The target is a STAS/SEC14 domain-containing protein from Blastopirellula.

Target sequence: MVSQVDFTIEDDILVAKVSGVWRKPADSLATLQQILEKAEAEDLHQVLYLSEVTGSAPSTLEAHFLGERAAAILGPLVLGYVPVAEREAKLEESVRFITQVAQNRGLLSRQFADQTAARGWLSRQRAG

Starting antibody Fv, numbered sequentially along each chain: VH: QVQLQQSGPELVRPGVSVKISCKGSGYHFTWHAIHWVKQSHAESLEWIGVIKSKNGETNYNQKFKDKATMTVDISSSTAYLELARLTSEDSAIYYCARSVSPDVPLDYWGQGTLVTVSS VL: DIVMTQTPKFLLVSAGDKVTITCKASQSVGNYVTWYQQKPGQSPKLLIYYNEVQYTGVPDRFTGSGYGTDFTFTISTVQAEDLAVYFCQQSESLPSTFGGGTKVEIK

In silico complex, binder last:
Amino acid sequence: MVSQVDFTIEDDILVAKVSGVWRKPADSLATLQQILEKAEAEDLHQVLYLSEVTGSAPSTLEAHFLGERAAAILGPLVLGYVPVAEREAKLEESVRFITQVAQNRGLLSRQFADQTAARGWLSRQRAG
Amino acid sequence: QVQLQQSGPELVRPGVSVKISCKGSGYHFTWHAIHWVKQSHAESLEWIGVIKSKNGETNYNQKFKDKATMTVDISSSTAYLELARLTSEDSAIYYCARSVSPDVPLDYWGQGTLVTVSS
Amino acid sequence: DIVMTQTPKFLLVSAGDKVTITCKASQSVGNYVTWYQQKPGQSPKLLIYYNEVQYTGVPDRFTGSGYGTDFTFTISTVQAEDLAVYFCQQSESLPSTFGGGTKVEIK
């Protein structure tokens, strides 16, 4: 497993800082599982996903698969995604597609340019 | 610390029905689904179906649709498998197992419930 | 129903050997294949899911590979505690189906 996840808890939001070099779908699936397990252990439903991941962009087929898996695995959760490292345009485009696929399958998730916007949105989802 | 605790062994006559329980603990019962799996012998695992703990929605293997009924009781965090009109072919170990989502792997399994149908 | 043909049915090996188990699906299942270990008298335990992802706490010697119809499970350096029956499972299409199992015994 080449990706790494560091967890903190801030204002009842599970902050997942994900780092490393993405090489294949397995890296993402392991990360998604760890996020669900931590959220469940802490009884938290709001996740702030801070991505420092670099590397290759997933193919269109891989991105579609990952979007489906994100919705399936993270279904109980509300997810705010923030890219915190400068990345190639192809990787940014893949993340937008993954997010759209997951949303279409019912995951309450959004991508944000910055943490402040993501945290505000997550707090409002907790209230209602 | 996730645990699925199944009810004890059943020794029954042909034609009787049995109801097996599977109590979940150490996790949020409604975040997951419960699958039921039949093991007739060491090299034979058969998927019976899945039930969503949140709302009781089911999907059955058609082979078992007239044999098995799955239910959940959210208040007790317990899933049930009822097997109808038992025959010697129903003698097996029956497992409950949980999944994160319907097409995701079975990460925790109950200890199994041995059902023996005397012939 | 998708048939999962698992081979071999039985392996007798020495500690330190490489174990290779295959499953062939009757139609494509993408990467929706899971591998379980069942030790004598125990419930199955999850080892590998989505074909190649190791479940948390699973030793590195257990790996999976493949895509579509042909899948391989490998124990790189088998240990005495690996005596078990191993099963593949596909979850691409309902009903989910299992391979026939592979019993691994250690000399």

All structures and binding effects described here are computed, not measured.

## Round 1: light Y50

Light Y50→V is expected to hurt binding badly. In the starting design, this CDR-L2 tyrosine rests against target L29, F65 and R69 and hydrogen-bonds to R69. With valine, the antibody has no reliable modelled placement. A short branched side chain probably cannot span those residues, and it has no hydroxyl. The start remains the working design.

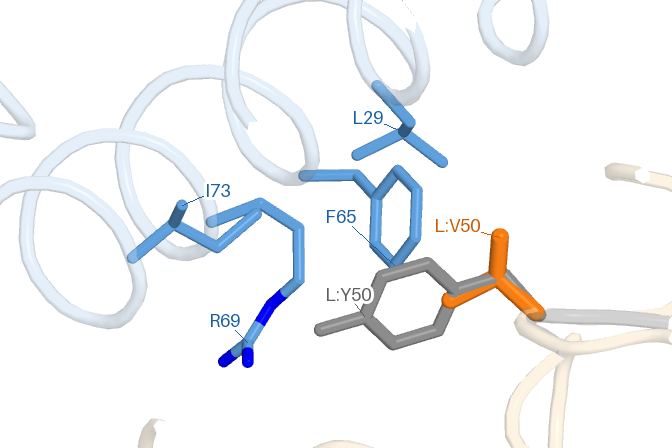
Light Y50→V, overlaid on the earlier pose near target L29, F65, R69 and I73, with the old side chain gray, the new one orange and target residues blue. The close-ups each come from a single predicted structure, whose polar contacts are dashed; only those that persist from model to model count as bonds in the text.

## Round 2: heavy W31, light Y32 and V53

With heavy W31→R + light Y32→M + light V53→Y, predicted affinity falls steeply. Heavy W31, in CDR-H1, covers target L36, A39, E40, H45, P76 and L77. Light Y32, in CDR-L1, lies against target F65 and R69 and hydrogen-bonds to R69, while light V53 meets target A26, L29 and A30. The variant's position is uncertain. Losing two aromatic rings could be costly, but no single edit can be blamed, and none is kept.

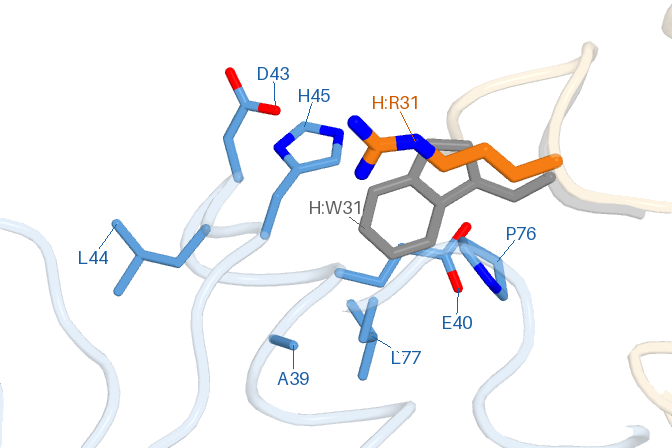
Heavy W31→R, overlaid on the earlier pose near target A39, E40, D43, L44, H45, P76 and L77.

## Round 3: light Y32

Light Y32→R ranks far lower and is dropped. The tyrosine's contacts with target F65 and R69 give way to an unresolved interface. Arginine may fail here because it removes the ring and brings a positive charge close to R69.

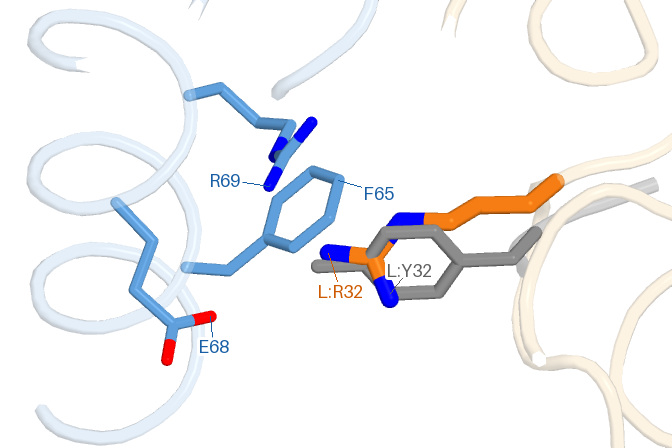
Light Y32→R beside target F65, E68 and R69.

## Round 4: heavy H28, light N31 and V53

Heavy H28→V + light N31→F + light V53→F is expected to give a weaker binder. Heavy H28 hydrogen-bonds to target D43 and, in a backbone interaction, to E40. Light N31 touches target F65. No dependable pose emerges for the variant. Valine lacks histidine's polar ring, and phenylalanine might crowd the helical patch under light V53, but these effects cannot be separated. The working design stands.

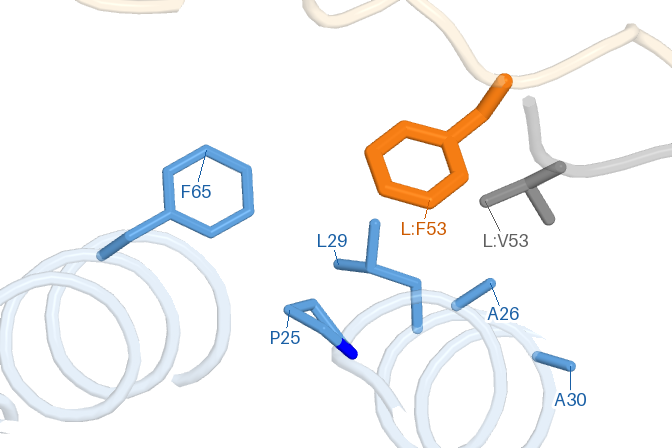
Light V53→F beside target P25, A26, L29, A30 and F65.

## Round 5: light Y50

Light Y50→R is predicted to diminish binding sharply and is discarded. Arginine has the length that valine lacks, yet the model cannot place this variant with confidence. Its charge plausibly clashes with target R69, and its flexible chain is a poor substitute for a ring against target L29 and F65.

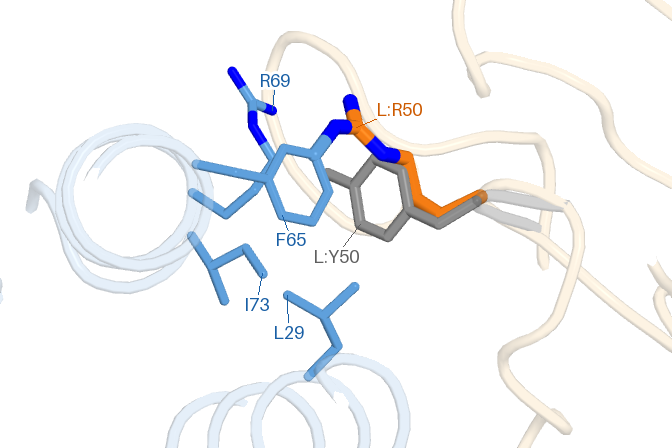
Light Y50→R beside target L29, F65, R69 and I73.

## Round 6: light Y50

Predicted affinity also drops heavily with light Y50→E, which is set aside. Glutamate could in principle pair with target R69, but no settled complex appears. Valine, arginine and glutamate all remove the aromatic ring and its hydroxyl, suggesting that tyrosine's fit matters more here than charge.

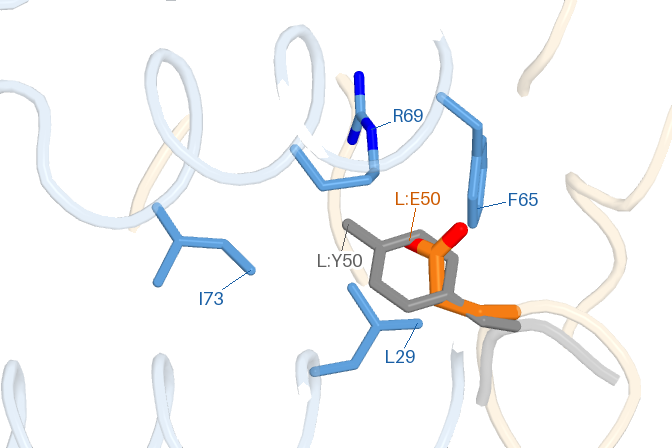
Light Y50→E beside target L29, F65, R69 and I73.

## Round 7: light Y49

Light Y49→R ranks far below the working design and is not kept. This framework residue, just before CDR-L2, leans on target Q33, whereas the arginine variant has no trustworthy pose. That contact hardly explains so large a loss, though a charge may be unwelcome in a partly enclosed spot.

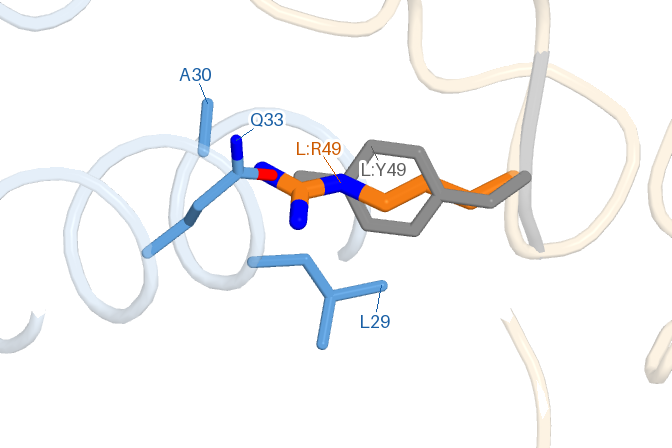
Light Y49→R, overlaid on the earlier pose near target L29, A30 and Q33.

## Round 8: light N51

Light N51→S is expected to hurt, so asparagine stays. This CDR-L2 residue makes no persistent contact with the target, yet serine leaves the binding mode uncertain. The contacts offer no explanation. Asparagine may help shape the loop that presents light Y50.

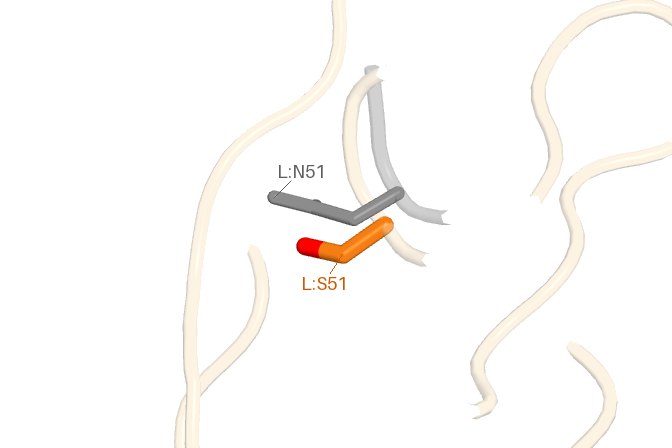
Light N51→S, with no target residue close enough to draw.

## Round 9: heavy D103, light N31 and Y50

Heavy D103→S + light N31→F + light Y50→A is expected to be a much weaker binder. Heavy D103, in CDR-H3, forms a salt bridge with target R69, which serine cannot reproduce. Alanine removes the light Y50 ring, another partner of R69. Those losses could explain the poorly defined complex, and they obscure any effect of phenylalanine at light 31. All three edits are dropped.

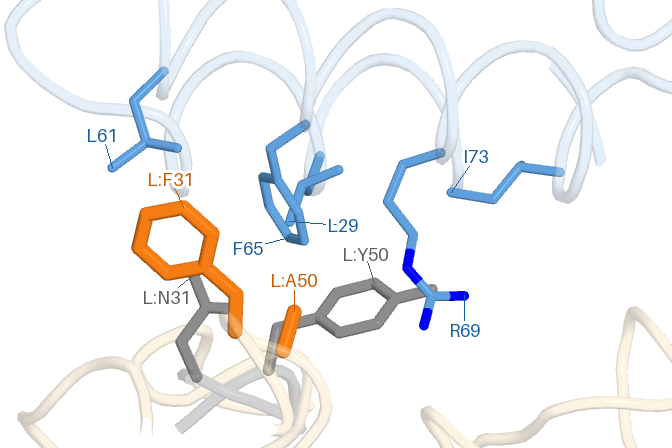
Light Y50→A + light N31→F beside target L29, L61, F65, R69 and I73.

## Round 10: heavy V104, light Y32 and Y49

Heavy V104→D + light Y32→F + light Y49→F is predicted to diminish binding greatly. Heavy V104 only grazes target R69. Both phenylalanines retain a ring, but light 32 loses the hydroxyl available to bond with R69. With no reliable placement, that loss cannot be distinguished from the added charge or the change at light 49. The working design is unchanged.

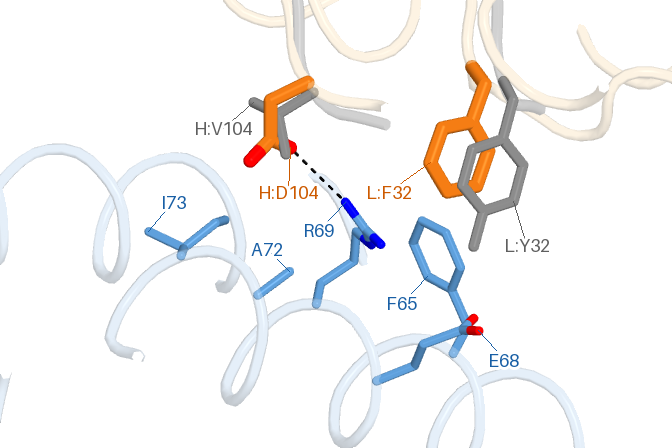
Light Y32→F + heavy V104→D beside target F65, E68, R69, A72 and I73.

## Round 11: heavy V100, S101 and V104

With heavy V100→I + heavy S101→A + heavy V104→S, predicted affinity rises. In CDR-H3, isoleucine keeps valine's contacts with target L36 and I73, and alanine keeps serine's contact with target A72. Heavy S104 brushes target A72 as well as R69. An extra carbon at heavy 100 and a nonpolar group at heavy 101 may suit this hydrophobic helix surface, although the gain belongs to the set. All three enter the working design.

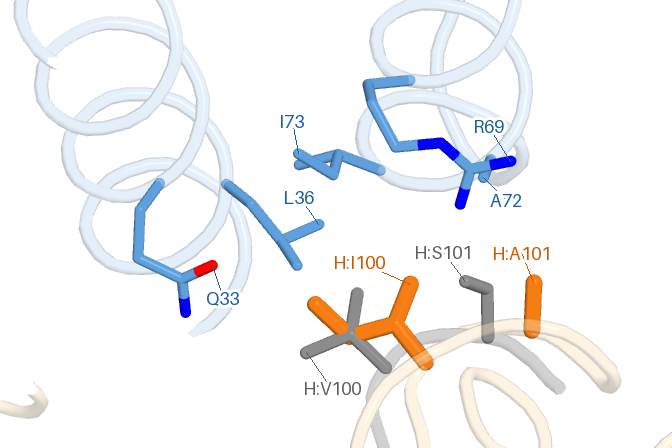
Heavy V100→I + heavy S101→A beside target Q33, L36, R69, A72 and I73.

## Round 12: heavy I100

Heavy I100→T leaves predicted affinity about the same. Threonine contacts target L36 and I73 just as isoleucine does. Like valine and isoleucine, it branches at its first side-chain carbon, so shape may count for more here than maximum hydrophobicity. The working design keeps isoleucine.

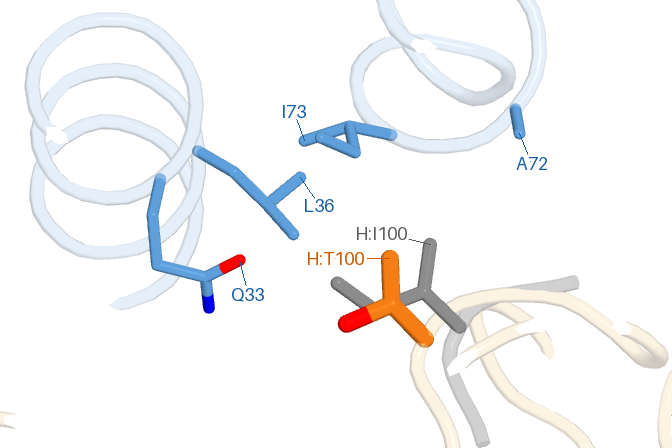
Heavy I100→T beside target Q33, L36, A72 and I73.

## Round 13: heavy S104, light Y32 and Y50

Heavy S104→E + light Y32→N + light Y50→K ranks much lower and is discarded. In the working design, light Y32 hydrogen-bonds to target E68 as well as R69, and both tyrosines lie against target F65 and R69. The variant finds no convincing pose. Removing both rings is a plausible cause, though the new charges near R69 could contribute.

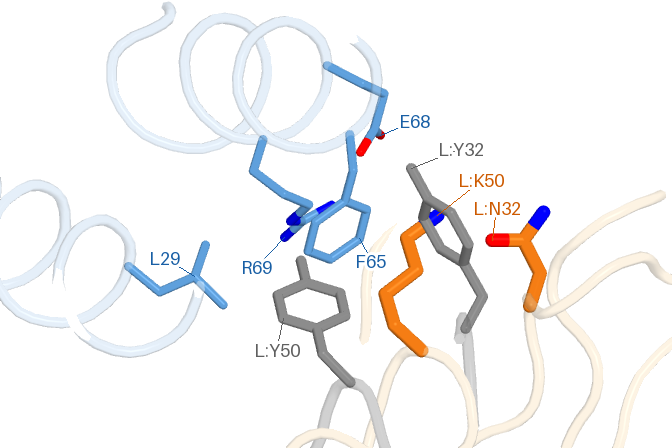
Light Y50→K + light Y32→N beside target L29, F65, E68 and R69.

## Round 14: heavy I100 and S104, light Y50

Heavy I100→S + heavy S104→T + light Y50→F is expected to hurt substantially. Serine offers target L36 and I73 little nonpolar surface, threonine enlarges a marginal contact, and phenylalanine lacks the hydroxyl that can bond to target R69. The new contacts are unresolved, so this combination does not establish that the hydroxyl is essential. None of it is carried forward.

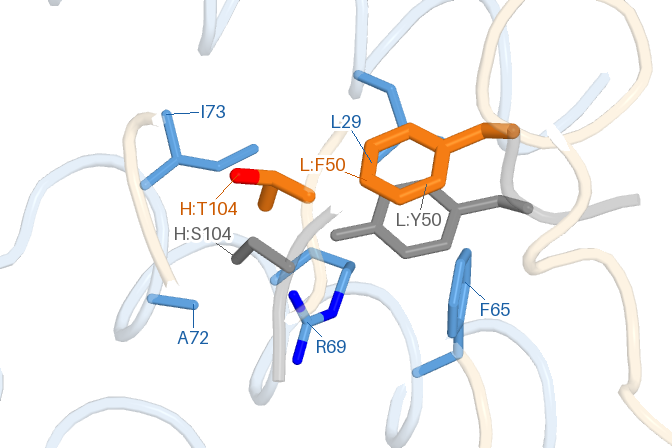
Light Y50→F + heavy S104→T beside target L29, F65, R69, A72 and I73.

## Round 15: light Y49

Light Y49→M is predicted to boost binding and joins the working design. By this stage the tyrosine no longer holds a steady target contact, while methionine settles against target Q33. Its flexible, uncharged chain may adapt to the space better than a rigid ring. Arginine is flexible too, so its earlier loss suggests that neutrality matters as well.

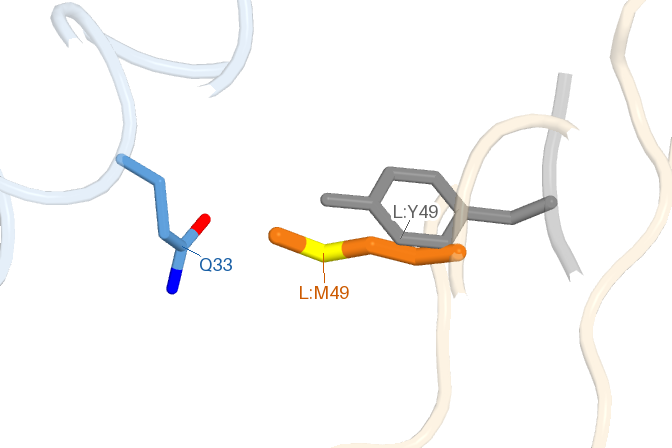
Light Y49→M beside target Q33.

## Round 16: heavy H28 and W31, light E52

Predicted affinity falls a long way with heavy H28→S + heavy W31→M + light E52→Y. Serine may not reach heavy H28's partner, target D43, and methionine lacks the broad face that heavy W31 presents to target L36, E40, H45, P76 and L77. Light E52 touches target A26 and forms a salt bridge with K24, a bridge tyrosine cannot make. The variant cannot be placed reliably, and any of these losses could matter. The edits are dropped.

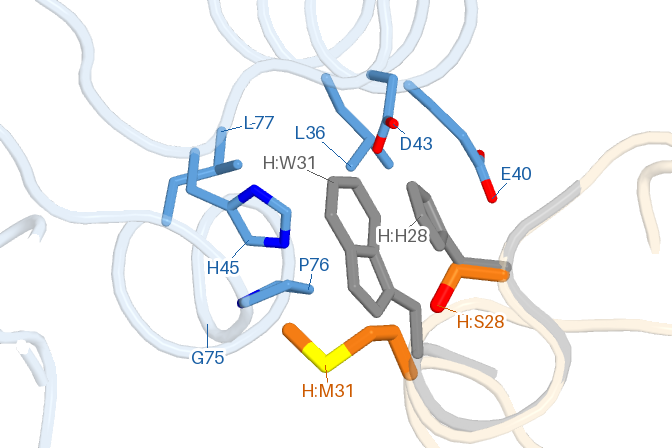
Heavy W31→M + heavy H28→S, overlaid on the earlier pose near target L36, E40, D43, H45, G75, P76 and L77.

## Round 17: light N31

Light N31→Y is expected to make a stronger binder and is kept. Asparagine contacts only target F65, whereas tyrosine reaches both F65 and P25. Aromatic rings sit well against proline and phenylalanine, so the broader contact probably explains the gain. Phenylalanine at light 31 appears only alongside other edits, leaving open whether the ring alone would suffice.

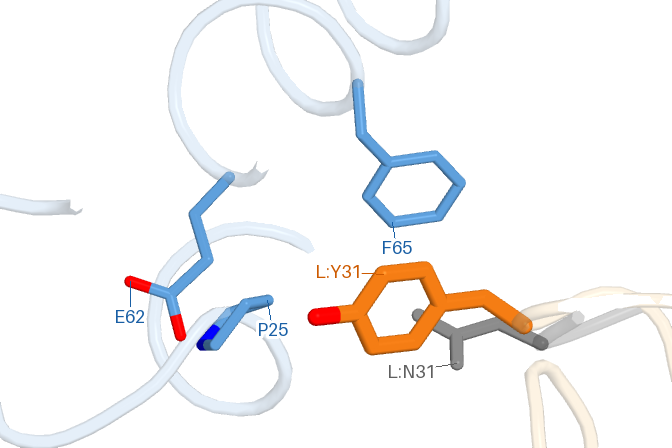
Light N31→Y beside target P25, E62 and F65.

## What the target wants

The best design overall carries heavy V100→I + heavy S101→A + heavy V104→S + light Y49→M + light N31→Y. It ranks far higher than the start, with a confidently modelled interface.

Final sequence: VH: QVQLQQSGPELVRPGVSVKISCKGSGYHFTWHAIHWVKQSHAESLEWIGVIKSKNGETNYNQKFKDKATMTVDISSSTAYLELARLTSEDSAIYYCARSIAPDSPLDYWGQGTLVTVSS VL: DIVMTQTPKFLLVSAGDKVTITCKASQSVGYYVTWYQQKPGQSPKLLIMYNEVQYTGVPDRFTGSGYGTDFTFTISTVQAEDLAVYFCQQSESLPSTFGGGTKVEIK

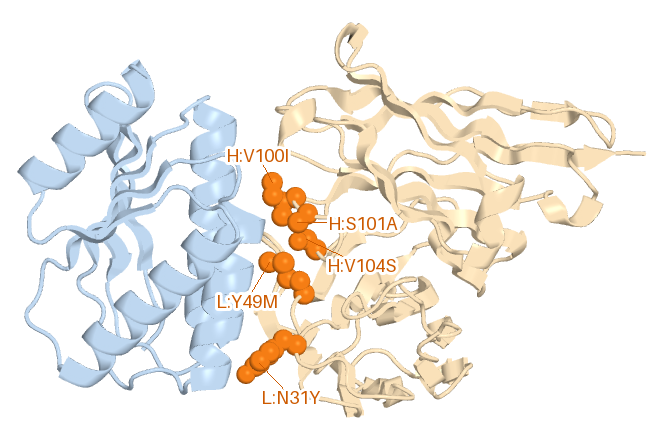
The final complex, with the target pale blue, the binder pale orange and side chains that differ from the start as orange spheres.

The predictions favor aromatic coverage around target F65 and R69. Light Y31 spans P25 and F65, light Y32 contacts F65 and hydrogen-bonds to R69, and light Y50 rests on L29 and R69, though without its earlier hydrogen bond. Heavy D103 supplies the negative partner for R69.

On the neighboring nonpolar surface, they favor a branched residue at heavy 100 against target L36, I73 and P76, with threonine tolerated, and a small one at heavy 101 against A72. Heavy W31 covers target L36, E40, H45, P76 and L77. Light V53 fits against target A26, L29 and A30, and neutral, flexible light M49 meets Q33.

Polar partners complete the modelled interface: heavy H28, H32 and R98 engage target E40, heavy H28 also bonds to D43, light E52 pairs with K24, and light T56 hydrogen-bonds to E37. These contacts are not tested individually.

The clearest things to avoid, according to the predictions, are arginine at light 32, 49 or 50, valine or glutamate at light 50, and serine at light 51, even though that position makes no steady contact with the target.